Designing a helical minibinder against a DUF4783 domain

A tyrosine stood out from the face of a beta sheet, with greasy side chains and a pair of glutamates for neighbours. It marked our site on the target, a DUF4783 domain-containing protein from an unclassified Bacteroidota bacterium.

The target sequence was: MPYINRNIQIITNKGILRIVVLMFFSTLLFNNNMQGQSINEIKTQCIKALQTNNIDNFVSTFSNPIEIALPEKENSYSKIQAQEVMRKFLKENKTKSFKVKQSGKSTGGSEFVIAILKTESNIEYQLYLLITNSDNKANLHLVEFELNDE

The starting binder, 92 residues long, was: SKLERYDRRAAEIMGGLFEPIGEAGDESEEEREERLEDARNNALAAETIHKQMISMVENDPELASSPRFRAIYETAKENLAFVRRVLAEVDS

Folding the sequences together gives this model.
Amino acid sequence: MPYINRNIQIITNKGILRIVVLMFFSTLLFNNNMQGQSINEIKTQCIKALQTNNIDNFVSTFSNPIEIALPEKENSYSKIQAQEVMRKFLKENKTKSFKVKQSGKSTGGSEFVIAILKTESNIEYQLYLLITNSDNKANLHLVEFELNDE
Amino acid sequence: SKLERYDRRAAEIMGGLFEPIGEAGDESEEEREERLEDARNNALAAETIHKQMISMVENDPELASSPRFRAIYETAKENLAFVRRVLAEVDS
């Protein structure tokens, strides 16, 4: 039965080579052509969107799922549900002033932002954002609004 | 709870402090200054949040009575001491 073994070896060797070549080219294409927005770009977009009350630009940064904490509710949401929840909150809490207190790096190149957001109705929130890489693109993975009672 | 959210934030902030401080091979002066500034920012944020966590537990007997929250409290004290050493190093 040597031709059966020879055919198995030929198929296996060519199959392995094609798989290795495809994985190598996929890696090259992925590294060269699949570069989404960076963590810094998403961080900047989140800050600018909140500063300018651009709700669409803020919620477009959301990962799936995303962790949201608001004064009266806290949950892990799907991206779509999180966008609905956050649109409602931000329509009721438009920014009057915004100040970044600290920002920095976290594990795996993630970045955090701690800010104070004062609304047009003079409600003051402490804001915490965490931007991380998932599936080779940066997203907002966590956002918390907490009443700043001192 | 607020203490548990702060514990998660603290862990995220502390994660940025585990990069080596000291010798970096062919690090440029600009890269070194950026790395030190990043460490300072993380250490300042970590100092603030650990102080807040400690205060929460010390001011709330219900939190202090829980073994889980006491463990968070004791870790926060250790982390605060570490963070203050990082700040002293970065500021030297």
């Amino acid at each position: 039965m040597p031709y059966i073994n020879r055919n198995i070896q030929i198929i296996t060797n060519k199959g392995i080579l094609r798989i290795v070549v495809l994985m190598f080219f996929s890696t090259l294409l992925f590294n060269n052509n699949m570069q989404g927005q960076s963590i810094n770009e998403i961080k900047t977009q989140c800050i600018k969107a909140l500063q300018t009350n651009n709700i669409d630009n803020f919620v477009s940064t959301f990962s799936n799922p995303i962790e949201i904490a608001l004064p009266e509710k806290e949950n892990s949401y799907s991206k779509i549900q999180a966008q609905e929840v956050m649109r409602k909150f931000l329509k009721e809490n438009k920014t009057k002033s915004f100040k970044v207190k600290q920002s920095g790096k976290s594990t795996g190149g993630s970045e955090f932002v701690i800010a104070i957001l004062k609304t047009e109705s003079n409600i003051e929130y402490q804001l915490y954002l965490l931007i991380t890489n998932s599936d080779n693109k940066a997203n907002l993975h966590l956002v918390e609004f907490e009443l700043n009672d001192e | 709870s607020k203490l548990e959210r702060y514990d998660r934030r603290a862990a995220e902030i502390m994660g940025g402090l585990f990069e080596p401080i000291g010798e970096a091979g062919d690090e440029s002066e600009e890269e070194r200054e950026e790395r030190l500034e990043d460490a300072r920012n993380n250490a300042l944020a970590a100092e603030t949040i650990h102080k807040q966590m400690i205060s929460m537990v010390e001011n709330d007997p219900e939190l202090a009575s829980s073994p889980r929250f006491r463990a968070i409290y004791e870790t926060a004290k250790e982390n605060l001491a570490f963070v203050r050493r990082v700040l002293a190093e970065v500021d030297s």

Every structure and change in binding described here was computed, and none was measured.

That tyrosine was the target's Y128. Around it lay F112, I114, L130 and L142, along with the acidic E144 and E146, while K105 sat on a nearby strand. The binder met this surface with its first two helices. Each variant was made from the best design so far, the baseline, and compared with it.

We began with R9K, in the binder's first helix. The arginine had rested on the target's Y128, hydrogen-bonded to Q126 and formed salt bridges with E144 and E146. Predicted affinity rose, and this variant became the baseline. The lysine kept only Y128 and E144 as partners, but the binder resettled, bringing its L44 against the target's Q102 and its I49 against I114. The gain may have come from that new seating more than from the lysine's own contacts.

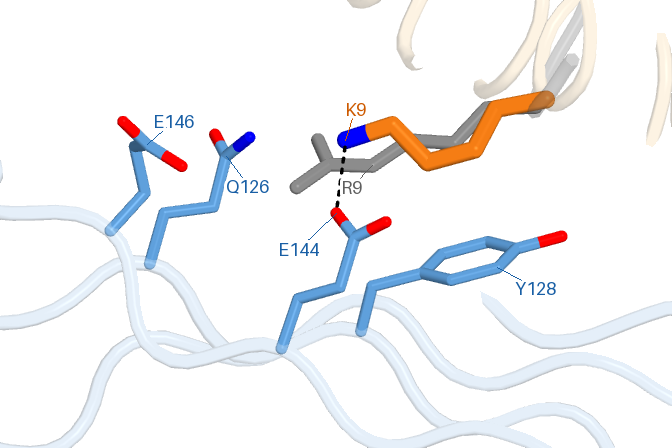
R9K beside the target's Q126, Y128, E144 and E146, with the old side chain in gray, the new one in orange and target residues in blue. In every panel, a dashed line is a polar contact in that particular model; a bond that most other predictions lack is treated as absent in the text.

In the second helix, N42T replaced an asparagine that hydrogen-bonded to the backbone of the target's K105 and leaned on F112. The result was a large predicted loss. Threonine made the same contacts, yet the binder moved, and its L44 and I49 came away from the target. A side chain branched so near the backbone may have fitted this spot poorly.

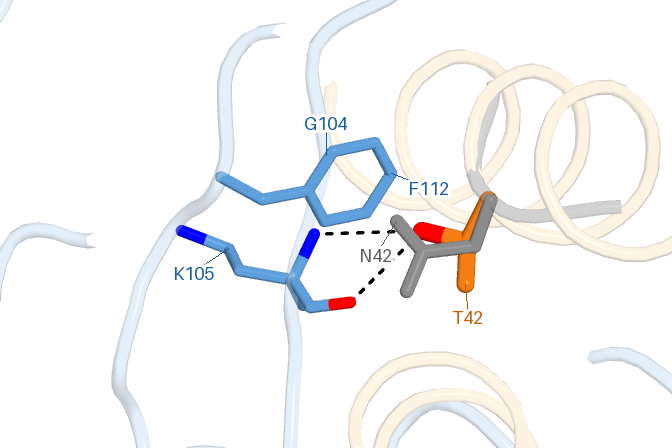
N42T near the target's G104, K105 and F112, with the old binder laid onto the new pose.

The next variant combined K9Y, A45G and R70Q. The binder's K9 had engaged the target's Y128 and E144, A45 had sat against Q102 and F112, and R70, in the fourth helix, had no lasting partner on the target. Together they brought a predicted gain, and all three were carried forward. Y9 lay against Y128, L142 and E144 and hydrogen-bonded to E144, while G45 only grazed the sheet. In the adjusted pose, the binder's Y6 also bonded to E144 and its R8 paired with E67. The tyrosine was an appealing explanation, but the credit could not be divided among the mutations.

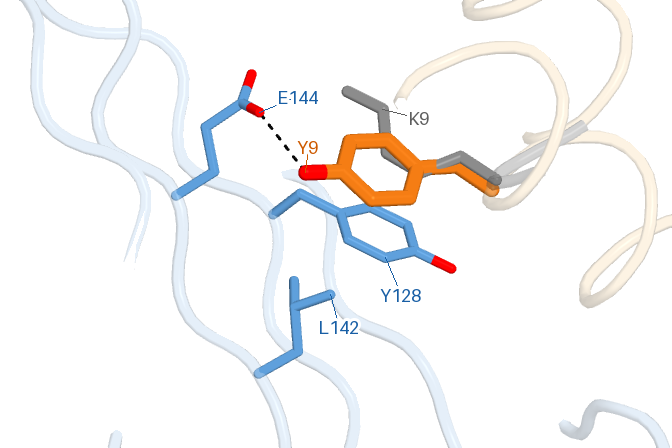
K9Y with the target's Y128, L142 and E144.

E23Q removed a charge from a first-helix residue that had no regular contact with the target. Predicted affinity stayed about level, and the baseline stood. The glutamine found no partner either, which probably explained the indifference.

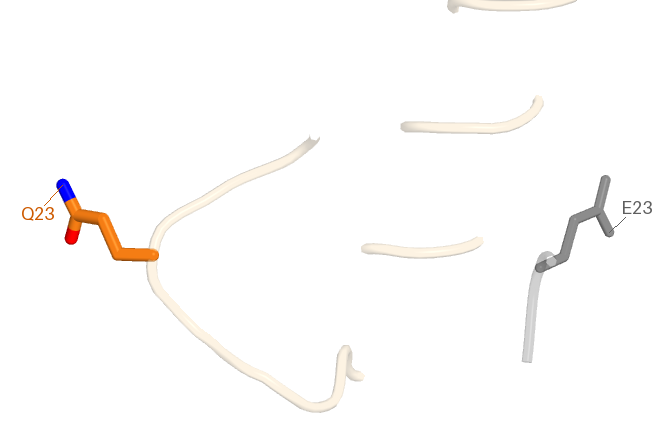
E23Q, with the old binder laid onto the new pose and no target residue near enough to draw.

Then came G45F, at the second-helix glycine that skimmed the target's Q102, F112 and I114. Predicted affinity fell sharply. The ring did reach S103, G104, F112 and I114, but the binder shifted, and its R5 lost A69 while its Y6 lost E144. The helix probably lay too close to the sheet to admit such bulk, so new contacts here cost established ones elsewhere.

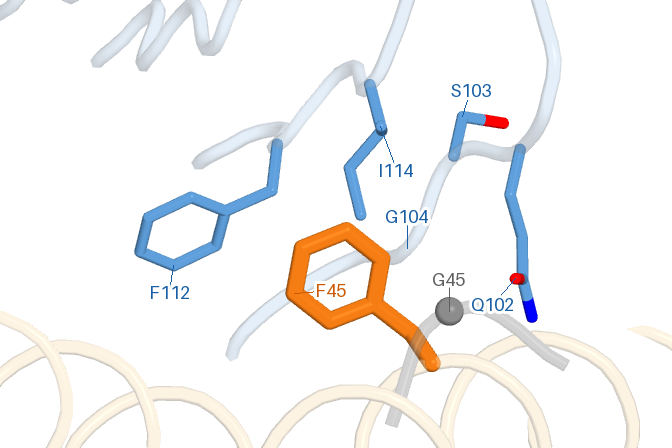
G45F among the target's Q102, S103, G104, F112 and I114.

A11P changed a first-helix alanine that just brushed the target's T107. This gave a large predicted loss, and the binder could no longer be placed on the target with confidence. Proline lacks the backbone hydrogen a helix needs for bonding, so it plausibly distorted the stretch that presented the binder's Y9, E12 and I13.

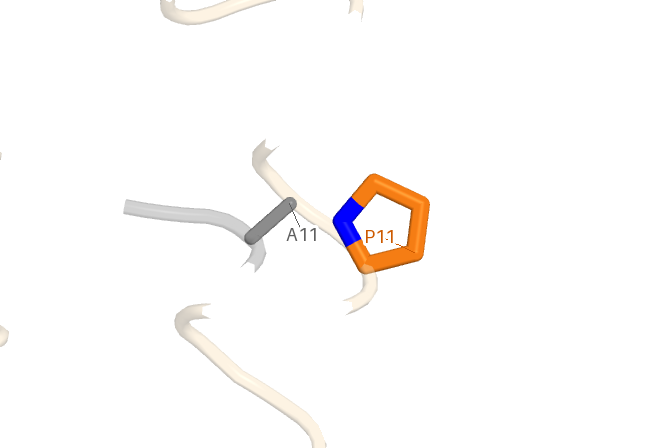
A11P, with the variant laid onto the earlier design's pose and no target residue near enough to draw.

Y9F took the hydroxyl off the binder tyrosine that touched the target's Y128 and L142 and bonded to E144. Predicted affinity dropped steeply. In the altered pose, the phenylalanine stayed with Y128 but exchanged L142 and E144 for F112 and I114. The hydroxyl, we inferred, had helped hold the ring toward the acidic side of the site.

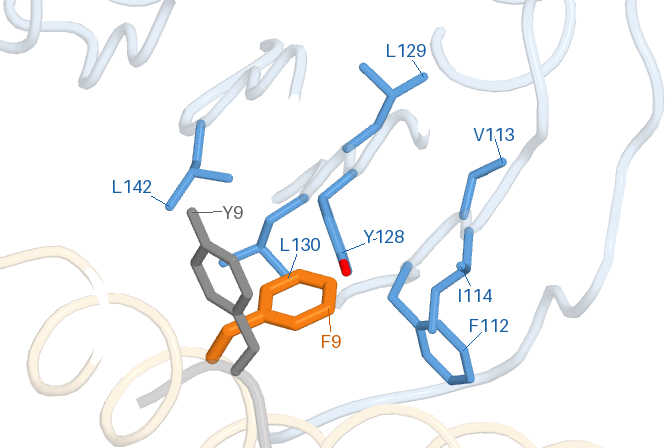
Y9F with the target's F112, I114, Y128, L130 and L142 among the residues drawn.

D38E lengthened a second-helix aspartate that formed a salt bridge with the target's K105. There was no clear change in predicted affinity, and the aspartate was retained. The glutamate did not sustain the bridge, suggesting that this charge pair had contributed little.

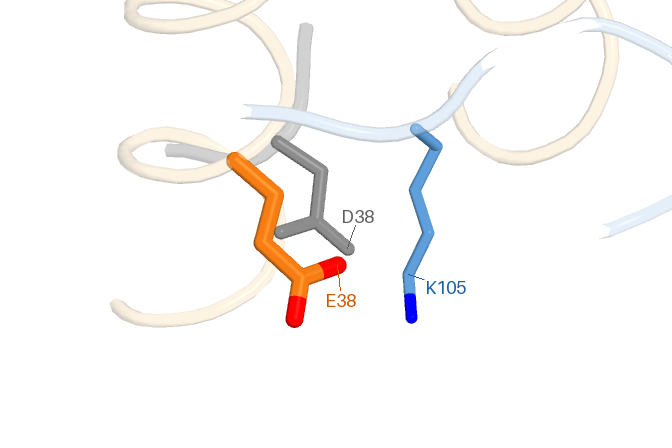
D38E and the target's K105.

With P20I we returned to the first helix, where the proline had made no persistent contact with the target. Predicted affinity rose, giving us a new baseline. The isoleucine lay against the target's K105, and after a change in seating so did the binder's N42. A lysine's long hydrocarbon stem can serve as a packing surface, though removing a proline from the helix may also have helped.

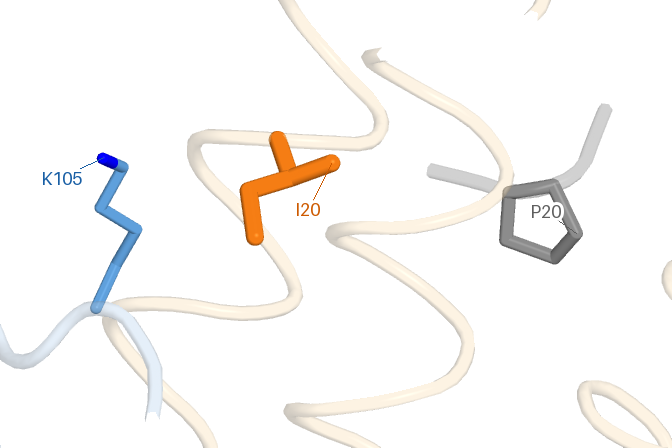
P20I and the target's K105, with the old binder laid onto the new pose.

Y9I put a branched aliphatic residue in place of the tyrosine that spanned the target's Y128, L142 and E144. A predicted loss followed. The binder shifted, and the isoleucine touched only Y128, apparently being too short for L142 and having no polar group for E144.

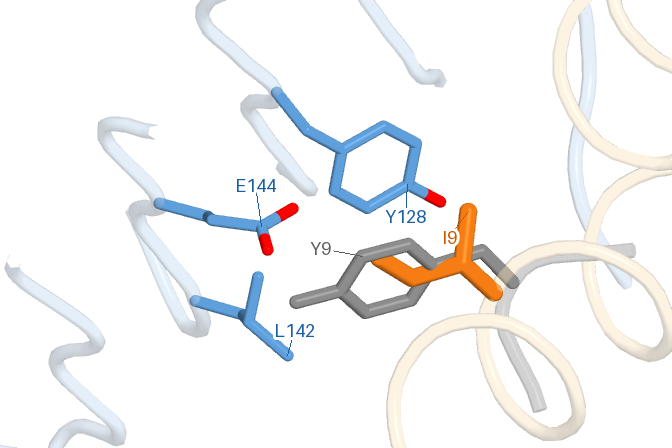
Y9I with the target's Y128, L142 and E144.

On the second helix, I49N replaced the isoleucine that rested against the target's I114. The predicted loss was large. Asparagine made no dependable contact, and the fresh contacts that the binder's E12 and E19 made with T107 did not compensate. The likely cause was the loss of a hydrophobic pairing that a small polar amide could not reproduce.

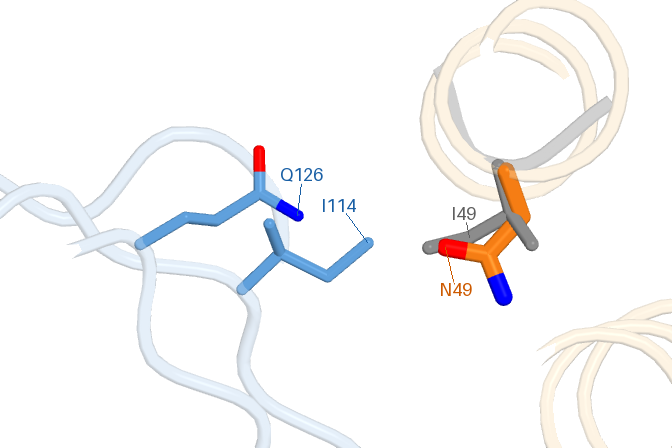
I49N near the target's I114 and Q126.

N42D added a negative charge to the binder residue that now lay along the target's K105 and bonded to its backbone. Predicted affinity hardly moved, so asparagine stayed. Aspartate preserved both interactions, although the binder's I20 slipped off K105. The two residues are nearly identical in shape, which seemed to matter more here than charge.

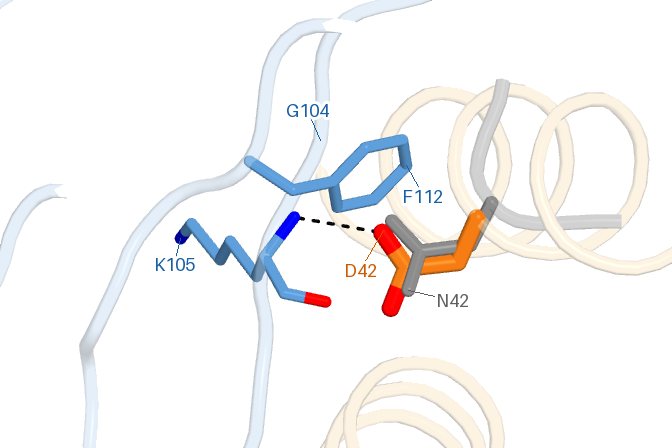
N42D beside the target's G104, K105 and F112.

In Y9V, the tyrosine contacting the target's Y128, L142 and E144 gave way to valine. Predicted affinity fell. Like isoleucine, valine held on to Y128 alone. Every purely nonpolar replacement had now lost L142 and E144, pointing to a need for both reach and a polar tip. Why phenylalanine had cost the most was unclear from the contacts.

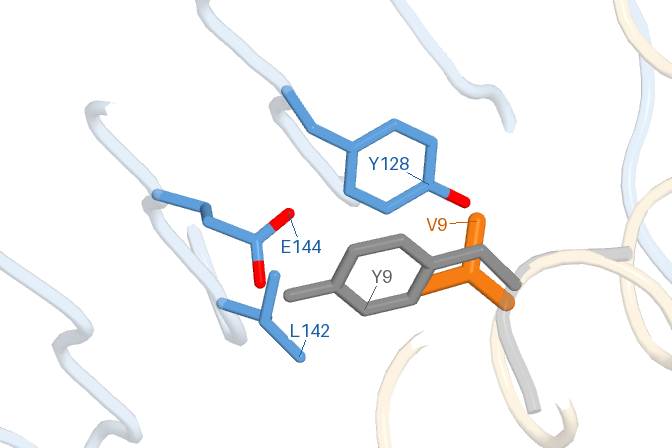
Y9V with the target's Y128, L142 and E144.

N42W placed a tryptophan where asparagine had met the side chain and backbone of the target's K105. It produced a heavy predicted loss. The tryptophan kept the backbone bond and spread over G104, K105, S110 and F112, but the binder was displaced. Its E12 lost a backbone-to-backbone hydrogen bond with T107, and its I20 left K105. As at position 45, bulk seemed to disturb the wider fit.

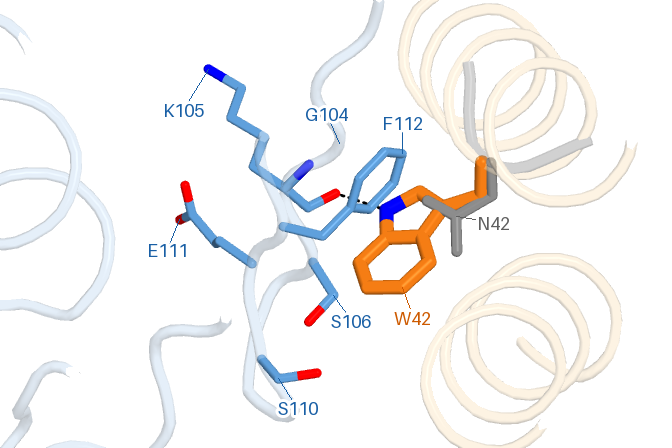
N42W with the target's G104, K105, S106, S110, E111 and F112, the old binder laid onto the new pose.

Another variant joined E12Q, N41K and N42R. The binder's E12 had bonded through its backbone to the target's T107, N41 had lightly touched Q102, S103 and F112, and N42 had held K105. The combination lowered predicted affinity. Q12 kept T107 and added a hydrogen bond to Y128, while K41 remained marginal. R42 still lay along K105 but lost the backbone bond, and I20 lost its contact too. Placing positive charges near a lysine may have hurt, though no one mutation could be blamed.

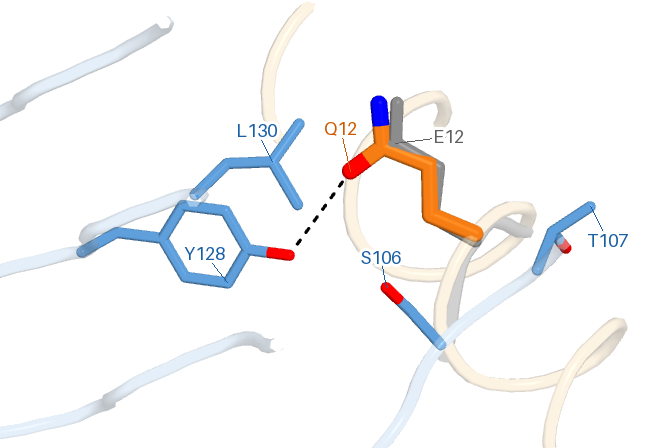
E12Q with the target's S106, T107, Y128 and L130.

I20V trimmed the binder isoleucine that leaned on the target's K105. Predicted affinity was essentially unchanged, and we kept isoleucine. Valine still reached K105, so the extra carbon appeared dispensable.

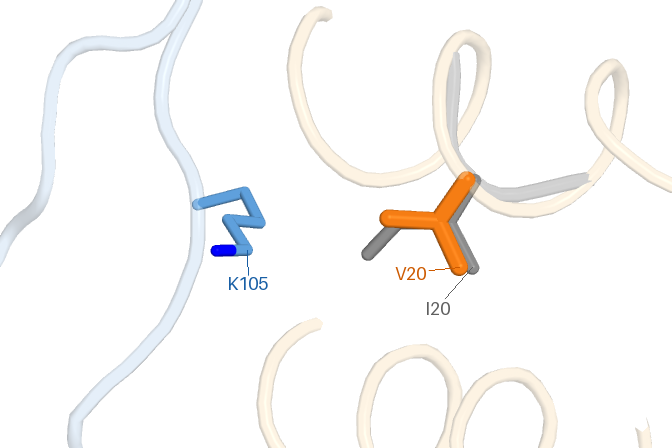
I20V and the target's K105.

S65A altered a third-helix serine with no stable contact to the target. This yielded neither a clear predicted gain nor a loss, and it was not adopted. Alanine did not engage the target either, as one might expect away from the interface.

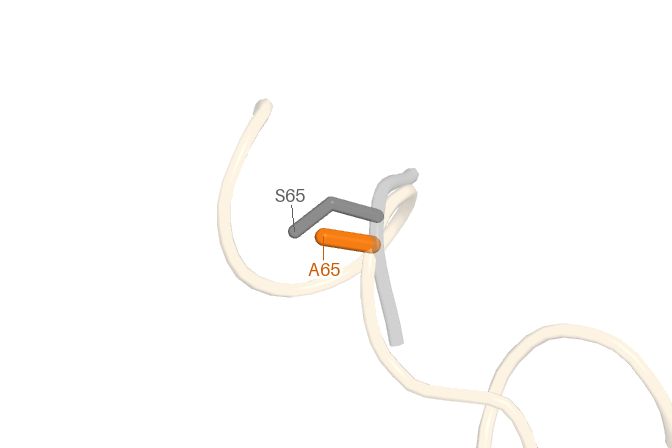
S65A, with no target residue near enough to draw.

The best design overall was therefore the one reached with P20I. It differed from the start by R9Y, P20I, A45G and R70Q, and its predicted affinity was far higher, with a confidently modelled interface.

Its sequence was: SKLERYDRYAAEIMGGLFEIIGEAGDESEEEREERLEDARNNALGAETIHKQMISMVENDPELASSPRFQAIYETAKENLAFVRRVLAEVDS

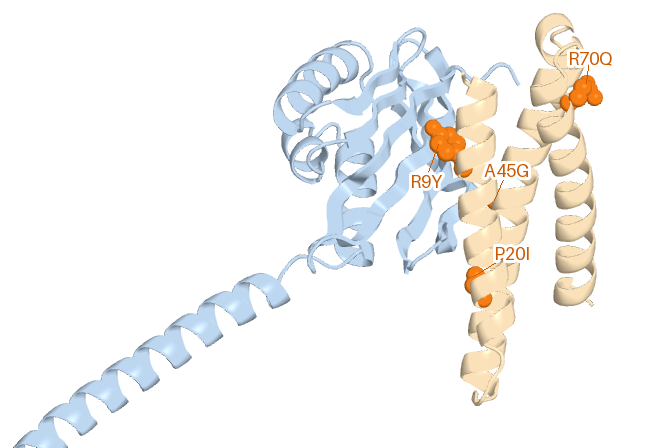
The whole final complex, with the target in pale blue, the binder in pale orange and side chains that differ from the start as orange spheres.

So what did this target want? The predictions favored a tyrosine at binder position 9, long enough to lie against the target's Y128 and L142 and able to hydrogen-bond to E144. They favored a hydrophobic residue at 49 against I114, and isoleucine or valine at 20 near K105. At 42 they preferred asparagine or aspartate bonded to the K105 backbone, and at 45 a very small residue. The binder's K2, R5, Y6 and R8 met the target's glutamates, and its I13 covered F112, although none of these was mutated to test its worth.

The changes at 23, 38 and 65 made little predicted difference. What the predictions argued against was a purely nonpolar residue at 9, proline at 11, threonine or tryptophan at 42, a large ring at 45 and a small polar residue at 49. A side chain that touched more of the sheet was no help when it unseated the rest of the binder.